Target, a bacterial tautomerase cis-CaaD-like domain-containing protein: MPLYRCTTPVGTLDDTGRQRIAETITAIHCDLTGAPPTFVHVQFFDGPEPTLHGGIRAGRDATLTDRLIERCVREVGAIAGVEFSMRTTATNASSIFEGGRVFPEPGEEAAWLDAR

Starting antibody Fv, heavy and light variable domains: VH: QVQLTESGPGLVAPSQSLSITCTVSGFSLTSFVVHWVRQPPGKGLEWLVVILFGGSTGYNSALKSRLSISKDNSKSQVFLKMNSLQTDDTAMYYCARLQQDYYWGQGTTLTVSS VL: DIELTQSPATLSVTPGDSVSLSCRASQSVFDFLHWYQQKSHESPRLLIKYASELESGIPSRFSGSGSGTDFTLSINSVETEDFGMYFCQQAWVIKVTFGGGTKLEIK

A model of the two together, with the target as the first chain:
């Protein structure tokens, strides 16, 4: 499932702002990917710098990812009144689908991939 | 098949209020957003307002004080209201889904005249 | 608000001519620029998404180019069915805006 994390300084957002951001991120994600809105989750955090992070499924084309970042930074920044930096991380479908396997510890990635 | 259909009053006197209904079929209002766009005769398209699938709204800033939008997901209906109508509000009013595949209603004409 | 300026306001051409229509944004919209055709008494019809992606069912004589602030719709060998209004739309933000349009008319 797509998971977005929105971090802003304390006092940047109120409940109305958070709702607008969550619905806006969800609308952008669904428009670009075709996913249902119920699959998209947005979490809010306090922190010193405005940042967005999007965890999305692996295999998305790079143009789609660029479009996602550009829209999110623009629209979320307009709602919050601050300039965001954003990054995405891809989640391998096989890693999610095979939920019974523990993710490898740091330094075990090669052996874990070979065992697949 | 995806369809949007506007229905409204046709003719309204100045200073009165407009109420227009968009009825949608072929998709859920919980999964897609709906926009309202108007077009004065012989002129371009002017975006008015959007309602998101969760109920959050965005308004054209020049018209925000006169506009409101709401929806009833179970009836598949989106409602546009505009107050304090003037003759330059005369236009074709469209509802549209501008997401993934794009769909426009046929539009409903509003004439504001005394 | 993001303003879109279309030029020229009117293009008068003969069938078979090739034409270019311009859309200029007041700020960068990256590739989030769509093109519509609107014939008299009809709803707008989407031609091109994301500056250059031709919609299914649209003839290949239509093409789009540009990014950032300057965008072009090109029609190679205009046909009689192509006369009408053409609008650009930014889709960078959910509060979409439209250009004022270019009328393509027979000379």
């Amino acid at each position: 499932m797509p998971l977005y994390r929105c971090t802003t300084p304390v006092g940047t957002l109120d409940d109305t702002g958070r709702q607008r951001i969550a619905e806006t991120i969800t609308a952008i994600h669904c428009d670009l990917t075709g996913a249902p809105p119920t699959f998209v989750h947005v979490q809010f955090f306090d922190g010193p710098e405005p940042t967005l992070h999007g965890g999305i499924r692996a295999g998305r084309d790079a143009t789609l990812t660029d479009r996602l970042i550009e829209r999110c930074v623009r629209e979320v920044g307009a709602i919050a009144g601050v300039e965001f930096s954003m990054r995405t991380t891809a989640t391998n479908a096989s890693s999610i689908f095979e939920g019974g396997r523990v993710f490898p510890e740091p330094g075990e990635e090669a052996a874990w991939l070979d065992a697949r | 098949q995806v369809q949007l259909t506007e229905s409204g009053p046709g003719l309204v006197a100045p200073s009165q209020s407009l109420s227009i209904t968009c009825t949608v079929s072929g998709f859920s209002l919980t999964s897609f957003v709906v926009h309202w766009v108007r077009q004065p005769p012989g002129k371009g398209l002017e975006w008015l307002v959007v309602i998101l699938f969760g109920g959050s709204t965005g308004y054209n800033s020049a018209l925000k004080s006169r506009l409101s939008i709401s929806k009833d997901n179970s009836k598949s209906q989106v409602f546009l209201k505009m107050n304090s109508l003037q003759t330059d509000d005369t236009a074709m009013y469209y509802c549209a889904r501008l997401q993934q595949d794009y769909y426009w209603g046929q539009g409903t004409t509003l004439t504001v005249s005394s | 608000d993001i303003e879109l300026t279309q030029s020229p306001a009117t293009l008068s051409v003969t069938p078979g001519d090739s034409v270019s229509l311009s859309c200029r944004a007041s700020q960068s919209v990256f590739d989030f620029l769509h093109w519509y055709q609107q014939k008299s008494h009809e709803s707008p019809r989407l031609l091109i998404k994301y500056a250059s992606e031709l919609e299914s069912g649209i003839p290949s004589r239509f093409s789009g180019s540009g990014s950032g602030t300057d965008f072009t719709l090109s029609i190679n060998s205009v046909e009689t069915e192509d006369f009408g209004m053409y609008f650009c739309q930014q889709a960078w933000v959910i509060k979409v805006t439209f250009g004022g349009g270019t009328k393509l008319e027979i000379k």

The site is largely helical and rich in charged residues. The prefixes H: and L: mark the antibody's heavy and light chains, each numbered sequentially, and residues without a prefix belong to the target. At the start, the heavy chain faces Glu23, Thr26, Ala27, Cys30, Asp31 and Pro37, while the light chain lies along Arg67, Glu70, Arg71, Arg74 and Glu75. All structures and binding outcomes here are computed predictions, not laboratory measurements. Each step alters the parent sequence, meaning the best design so far.

Step 1, H:Gly55→Leu + L:Phe32→Ile, ranks far worse. In the parent, H:Gly55 in CDR-H2 only grazes Glu23, and L:Phe32 in CDR-L1 rests against Arg67 and Arg71. The variant has no reliable predicted placement on the target. Leucine may crowd the loop or restrict a backbone shape that glycine allows, but this pair cannot separate the two substitutions.

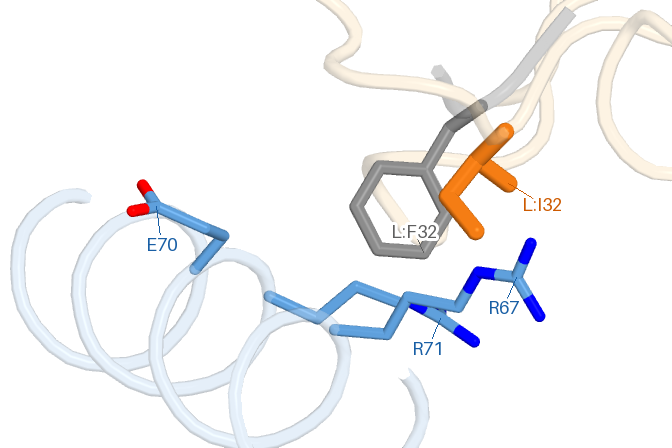
L:Phe32→Ile overlaid on the parent's pose near Arg67, Glu70 and Arg71, with the old side chain gray, the new one orange and target residues blue. In every panel, a dashed line is a polar contact in that particular model; the text counts only contacts that most of the models share.

Step 2, H:Gln99→Ile, is predicted to weaken binding greatly. This CDR-H3 glutamine lies against the target's Asp31, and with isoleucine the model finds no dependable complex. A flexible, polar side chain probably suits the neighboring carboxylate better than a branched hydrocarbon does.

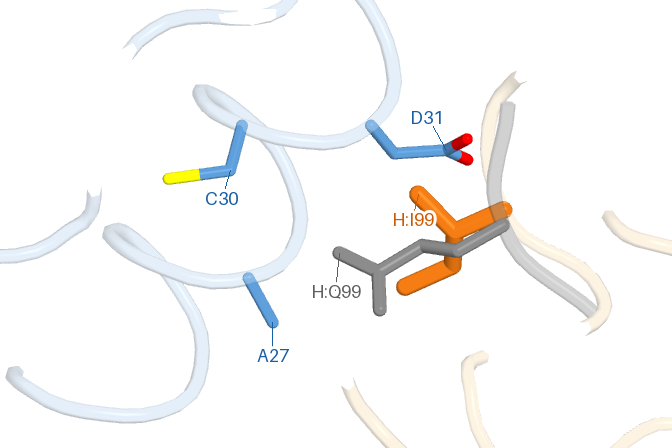
H:Gln99→Ile beside the target's Ala27, Cys30 and Asp31.

In step 3, H:Ser56→Glu, predicted affinity decreases sharply. The CDR-H2 serine hydrogen-bonds to Glu23 through both its backbone and its side chain. The variant's binding mode is uncertain, but the chemistry suggests a cause: a small hydrogen-bond donor gives way to a longer, negative group next to another negative charge.

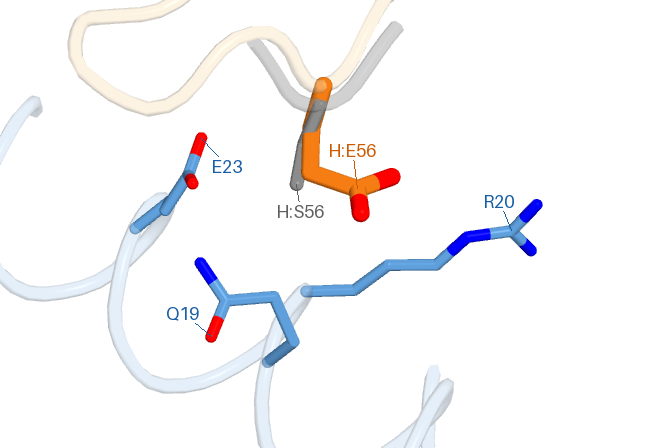
H:Ser56→Glu with Gln19, Arg20 and Glu23.

Step 4, L:Phe32→Ile + L:Trp92→Phe, ranks far better and becomes the parent sequence. L:Ile32 keeps the packing against Arg67 and Arg71. In CDR-L3, L:Phe92 retains the tryptophan's contacts with Arg71 and Arg74, including the backbone hydrogen bond to Arg71, and also reaches Glu70. Across the interface, the H:Gly54 backbone gains a hydrogen bond to Gln19.

Arginine offers a hydrocarbon stalk and a flat head for nonpolar groups to lie against, and the smaller pair may fit those surfaces more closely. Neither substitution can take sole credit. Since isoleucine is acceptable here, H:Leu55 becomes the likelier problem in step 1.

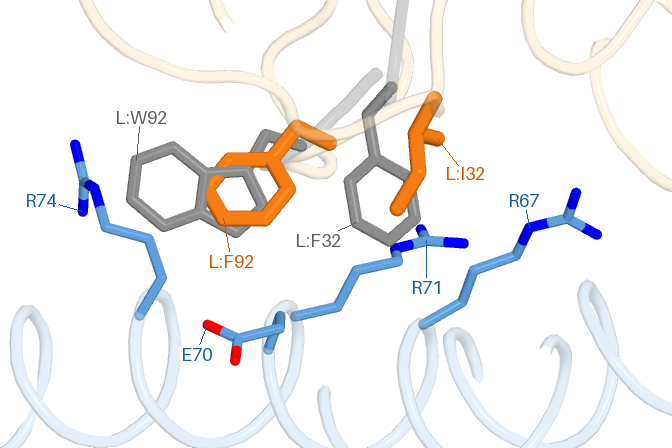
L:Trp92→Phe and L:Phe32→Ile among Arg67, Glu70, Arg71 and Arg74.

Step 5, H:Gly54→His + H:Ser56→Val, is expected to give a much weaker binder. In the parent, the H:Gly54 backbone bonds to Gln19 and Glu23, with H:Ser56 also holding Glu23. No convincing arrangement emerges for the variant. Valine removes the serine hydroxyl while histidine adds bulk to the same loop, and either could matter.

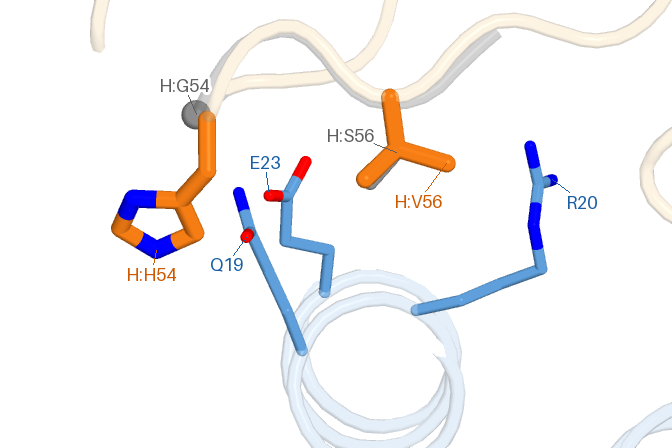
H:Gly54→His and H:Ser56→Val superimposed on the parent's pose by Gln19, Arg20 and Glu23.

With step 6, H:Leu52→Lys + L:Val93→Asn, predicted affinity falls steeply. H:Leu52 in CDR-H2 sits against Glu23, and L:Val93 in CDR-L3 against Arg74 and Glu75. Lysine might look like a natural partner for Glu23, but the model cannot place this variant with confidence. Both substitutions trade nonpolar packing for polar groups that are costly to bury, and their effects remain entangled.

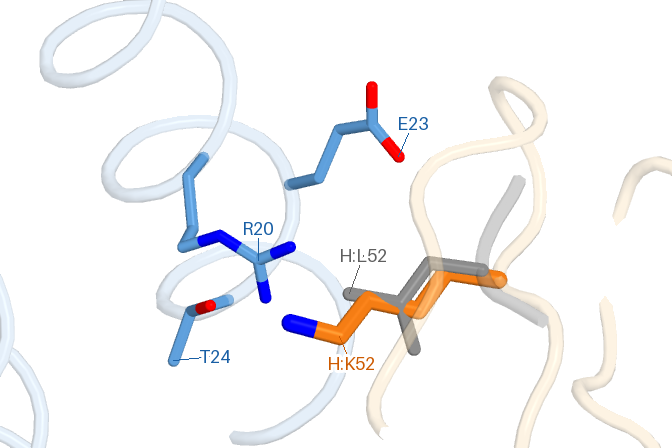
H:Leu52→Lys overlaid on the parent's pose near Arg20, Glu23 and Thr24.

Step 7, H:Ser56→Asp + L:Ile94→Phe, ranks far below the parent. The serine bonds to Glu23, while L:Ile94 in CDR-L3 touches Thr24 and Glu75 and makes a backbone hydrogen bond to the latter. The new complex is too uncertain to read. Aspartate plausibly repeats the charge conflict of step 3, although the larger ring at L:94 may also fit poorly.

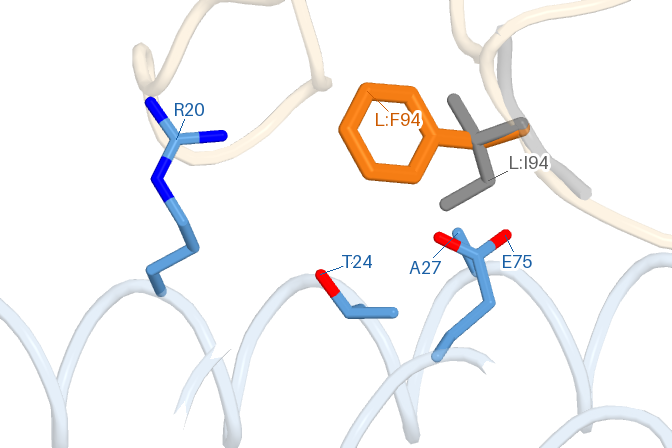
L:Ile94→Phe placed in the parent's pose with Arg20, Thr24, Ala27 and Glu75.

Step 8, H:Phe53→Gln + H:Gln100→Trp, is predicted to weaken binding severely. H:Phe53 in CDR-H2 covers Thr26, Ala27 and Pro37, a largely nonpolar patch. H:Gln100 in CDR-H3 hydrogen-bonds with the target's Asp31 and touches Gly34. The pair puts an amide on the nonpolar patch and a bulky ring at the polar contact. Either mismatch could explain why no trustworthy pose results.

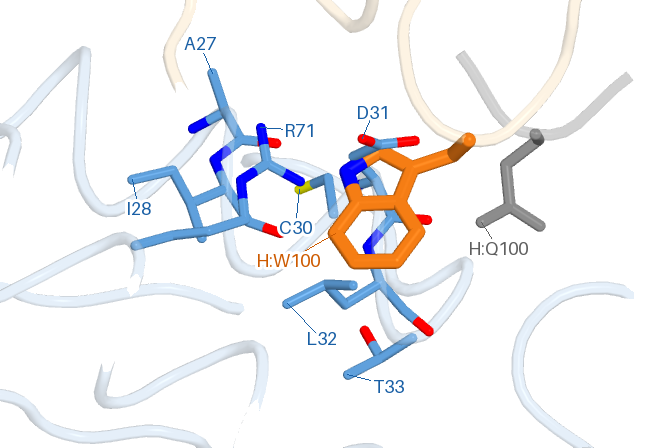
H:Gln100→Trp laid onto the parent's pose near the target's Cys30, Asp31, Leu32 and Arg71.

In step 9, H:Ser31→Asp, predicted affinity increases, and the substitution is carried forward. This CDR-H1 position is at the rim: serine brushes Pro37, and aspartate brushes Pro36 and Pro37. Elsewhere, L:Phe30 gains packing against Asp66 and Arg67, while H:Gln100 loses its hydrogen bond to the backbone of the target's Asp31. The aspartate's own faint contacts do not explain the improvement.

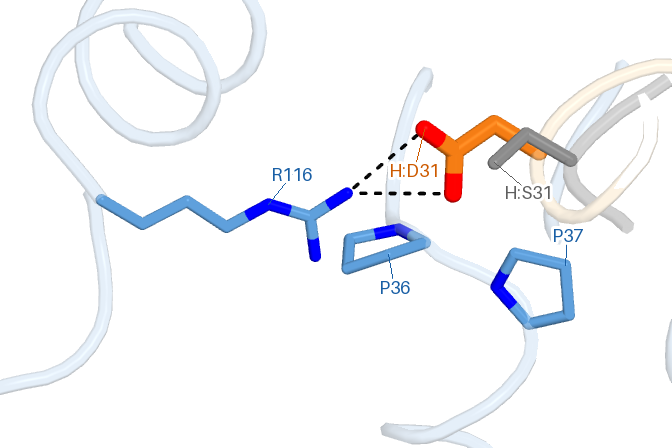
H:Ser31→Asp with Pro36, Pro37 and Arg116.

Step 10, H:Gly54→His, ranks about the same, so the parent sequence stays. Histidine preserves the backbone hydrogen bonds to Gln19 and Glu23 and adds packing on Glu23. The H:Phe53 backbone also bonds to Glu23, and H:Ser56 meets Arg20. Extra contacts evidently need not improve a design. The tolerance for histidine points toward H:Val56 as the trouble in step 5, though the parent has changed slightly since then.

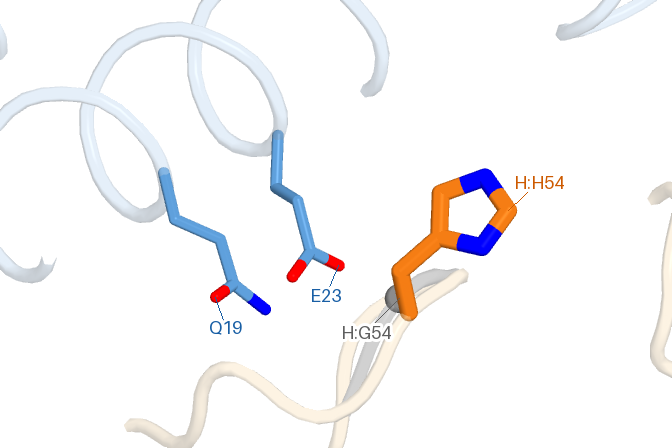
H:Gly54→His next to Gln19 and Glu23.

Step 11, H:Gln100→Leu + L:Phe30→Leu, is expected to produce a far weaker binder. In the parent, H:Gln100 touches Gly34, and L:Phe30 in CDR-L1 spreads over Asp66, Arg67 and Glu70. The prediction settles on no clear binding mode. The cause could be the loss of a polar group in CDR-H3, of the broad ring in CDR-L1, or both.

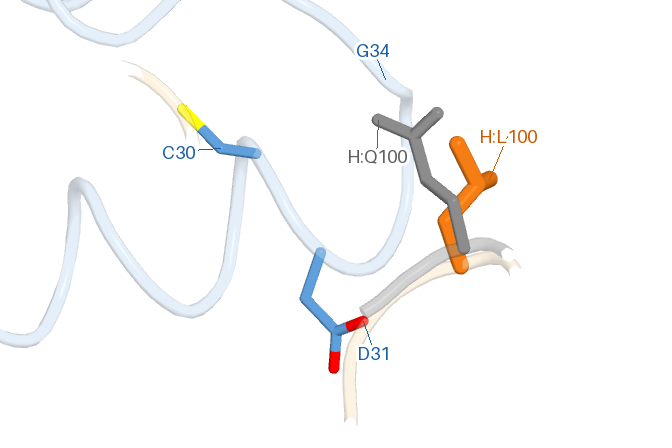
H:Gln100→Leu superimposed on the parent's pose by the target's Cys30, Asp31 and Gly34.

Step 12, H:Asp31→Ile + L:Phe92→Asp, ranks much worse. H:Ile31 packs against Pro37, which aspartate only skimmed. L:Asp92 forms a salt bridge with Arg74 but sits close to the like charge of Glu75, and it gives up the phenylalanine's packing on Glu70, Arg71 and Arg74 and its backbone bond to Arg71. The antibody shifts, losing the H:Gly55 backbone bond to Glu23, the H:Gln100 contact with Gly34 and the L:Gln27 hydrogen bond to Arg74. A salt bridge seems a poor exchange for the ring, although removing the favorable H:Asp31 may contribute too.

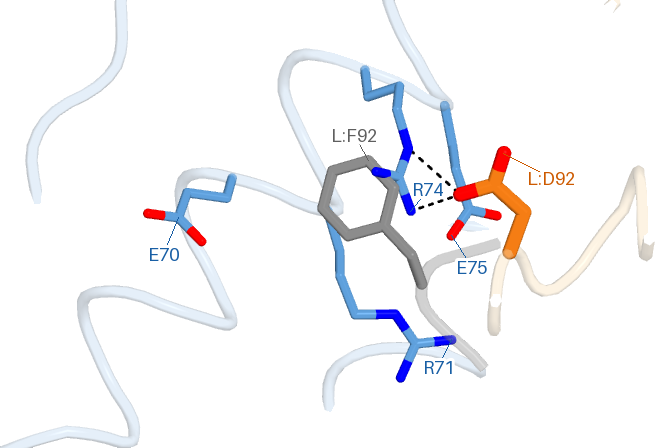
L:Phe92→Asp among Glu70, Arg71, Arg74 and Glu75.

Step 13, L:Ile32→Glu, brings a large decrease in predicted affinity. Glutamate lies against Arg67 and Arg71 as isoleucine does, yet forms no salt bridge with either. H:Gly54 loses its bond to Gln19, and L:Phe30 loses contact with Asp66 and Arg67. The carboxylate probably sheds water without adequate compensation, and L:Asp31 and L:Glu53 already pair with Arg67. A nearby positive charge does not guarantee that an acid will help.

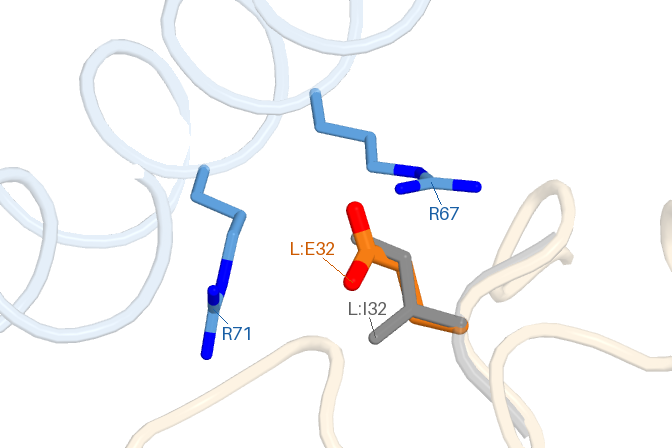
L:Ile32→Glu beside Arg67 and Arg71.

Step 14, L:Phe30→Leu + L:Val93→Ala, is predicted to strengthen binding and becomes the parent sequence. L:Leu30 keeps the contact with Glu70 but leaves Asp66 and Arg67. L:Ala93 only skims Arg71 and Glu75, where valine pressed on Glu75. The L:Ser28 backbone gains a hydrogen bond to Arg74, while H:Gln100 no longer packs on Gly34, nor L:Ile94 on Glu75.

Smaller side chains may let the light-chain loops settle more favorably, but the credit belongs to the pair. With L:Leu30 acceptable here, H:Leu100 is the stronger suspect in step 11.

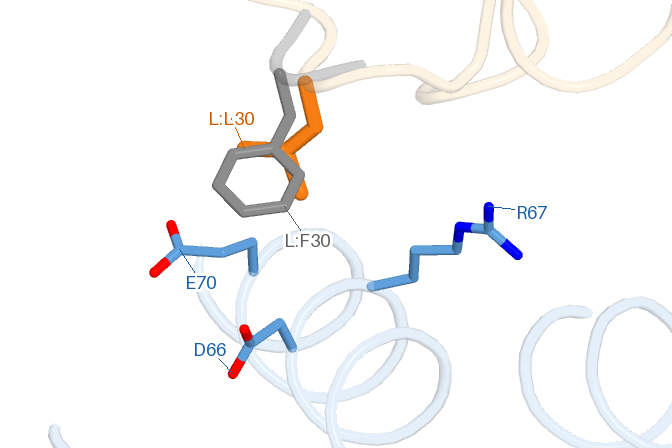
L:Phe30→Leu with Asp66, Arg67 and Glu70.

Step 15, H:Leu52→Tyr + L:Phe92→His, ranks far worse. The parent's leucine rests on Glu23, and its phenylalanine spans Glu70, Arg71 and Arg74. No secure pose is found for the variant. Tyrosine may be too large beside Glu23, or histidine too small and polar to replace the phenyl ring.

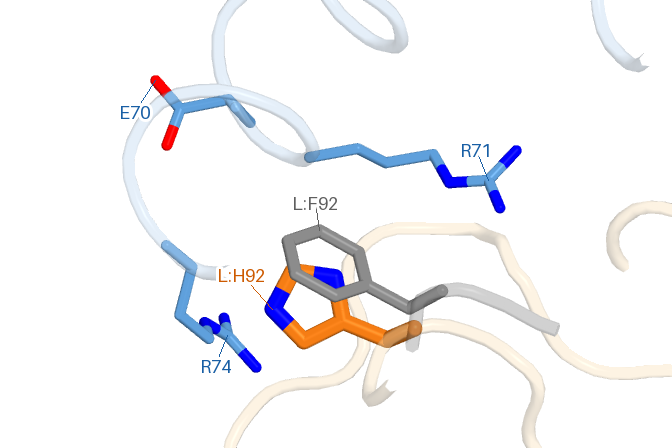
L:Phe92→His overlaid on the parent's pose near Glu70, Arg71 and Arg74.

The best design overall comes from step 14 and carries H:Ser31→Asp + L:Phe30→Leu + L:Phe32→Ile + L:Trp92→Phe + L:Val93→Ala. It ranks far better than the start, and its interface is predicted with confidence.

Its sequence: VH: QVQLTESGPGLVAPSQSLSITCTVSGFSLTDFVVHWVRQPPGKGLEWLVVILFGGSTGYNSALKSRLSISKDNSKSQVFLKMNSLQTDDTAMYYCARLQQDYYWGQGTTLTVSS VL: DIELTQSPATLSVTPGDSVSLSCRASQSVLDILHWYQQKSHESPRLLIKYASELESGIPSRFSGSGSGTDFTLSINSVETEDFGMYFCQQAFAIKVTFGGGTKLEIK

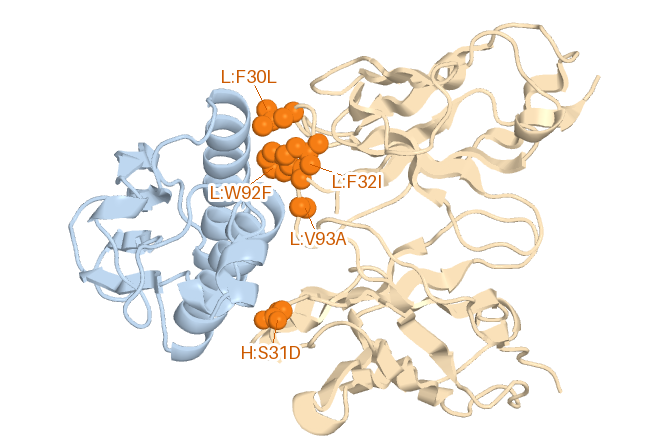
The whole final complex, with the target pale blue, the antibody pale orange and side chains that differ from the start as orange spheres.

For the heavy chain, the predictions favor a CDR-H2 that surrounds Glu23 with backbone hydrogen bonds from H:54 to H:56 and a serine hydroxyl at H:56. Histidine is tolerated at H:54 without gain. H:Leu52 packs on Glu23, and H:Phe53 covers Thr26, Ala27 and Pro37. Keeping these two, along with H:Gly55 and H:Gln100, is the cautious choice, although each was changed only in pairs. Glutamine is favored over isoleucine at H:99, and aspartate over serine at H:31.

For the light chain, the predictions favor moderately sized nonpolar side chains along the charged helix: L:Leu30 on Glu70, L:Ile32 on Arg67 and Arg71, and L:Phe92 across Glu70, Arg71 and Arg74, with a small L:Ala93 alongside. L:Tyr50 packs on Arg67, and L:Ile94 on Thr24. Polar anchoring comes from the salt bridges of L:Asp31 and L:Glu53 to Arg67, and from hydrogen bonds, mostly through the antibody backbone, to Arg71, Arg74 and Glu75.

The predictions disfavor acids at H:56 and L:32 and, less certainly, charged or polar replacements at L:92 and added bulk at H:52, H:55 or L:94. On this highly charged site, preserving nonpolar packing and backbone hydrogen bonds appears more useful than adding a countercharge for each charged residue.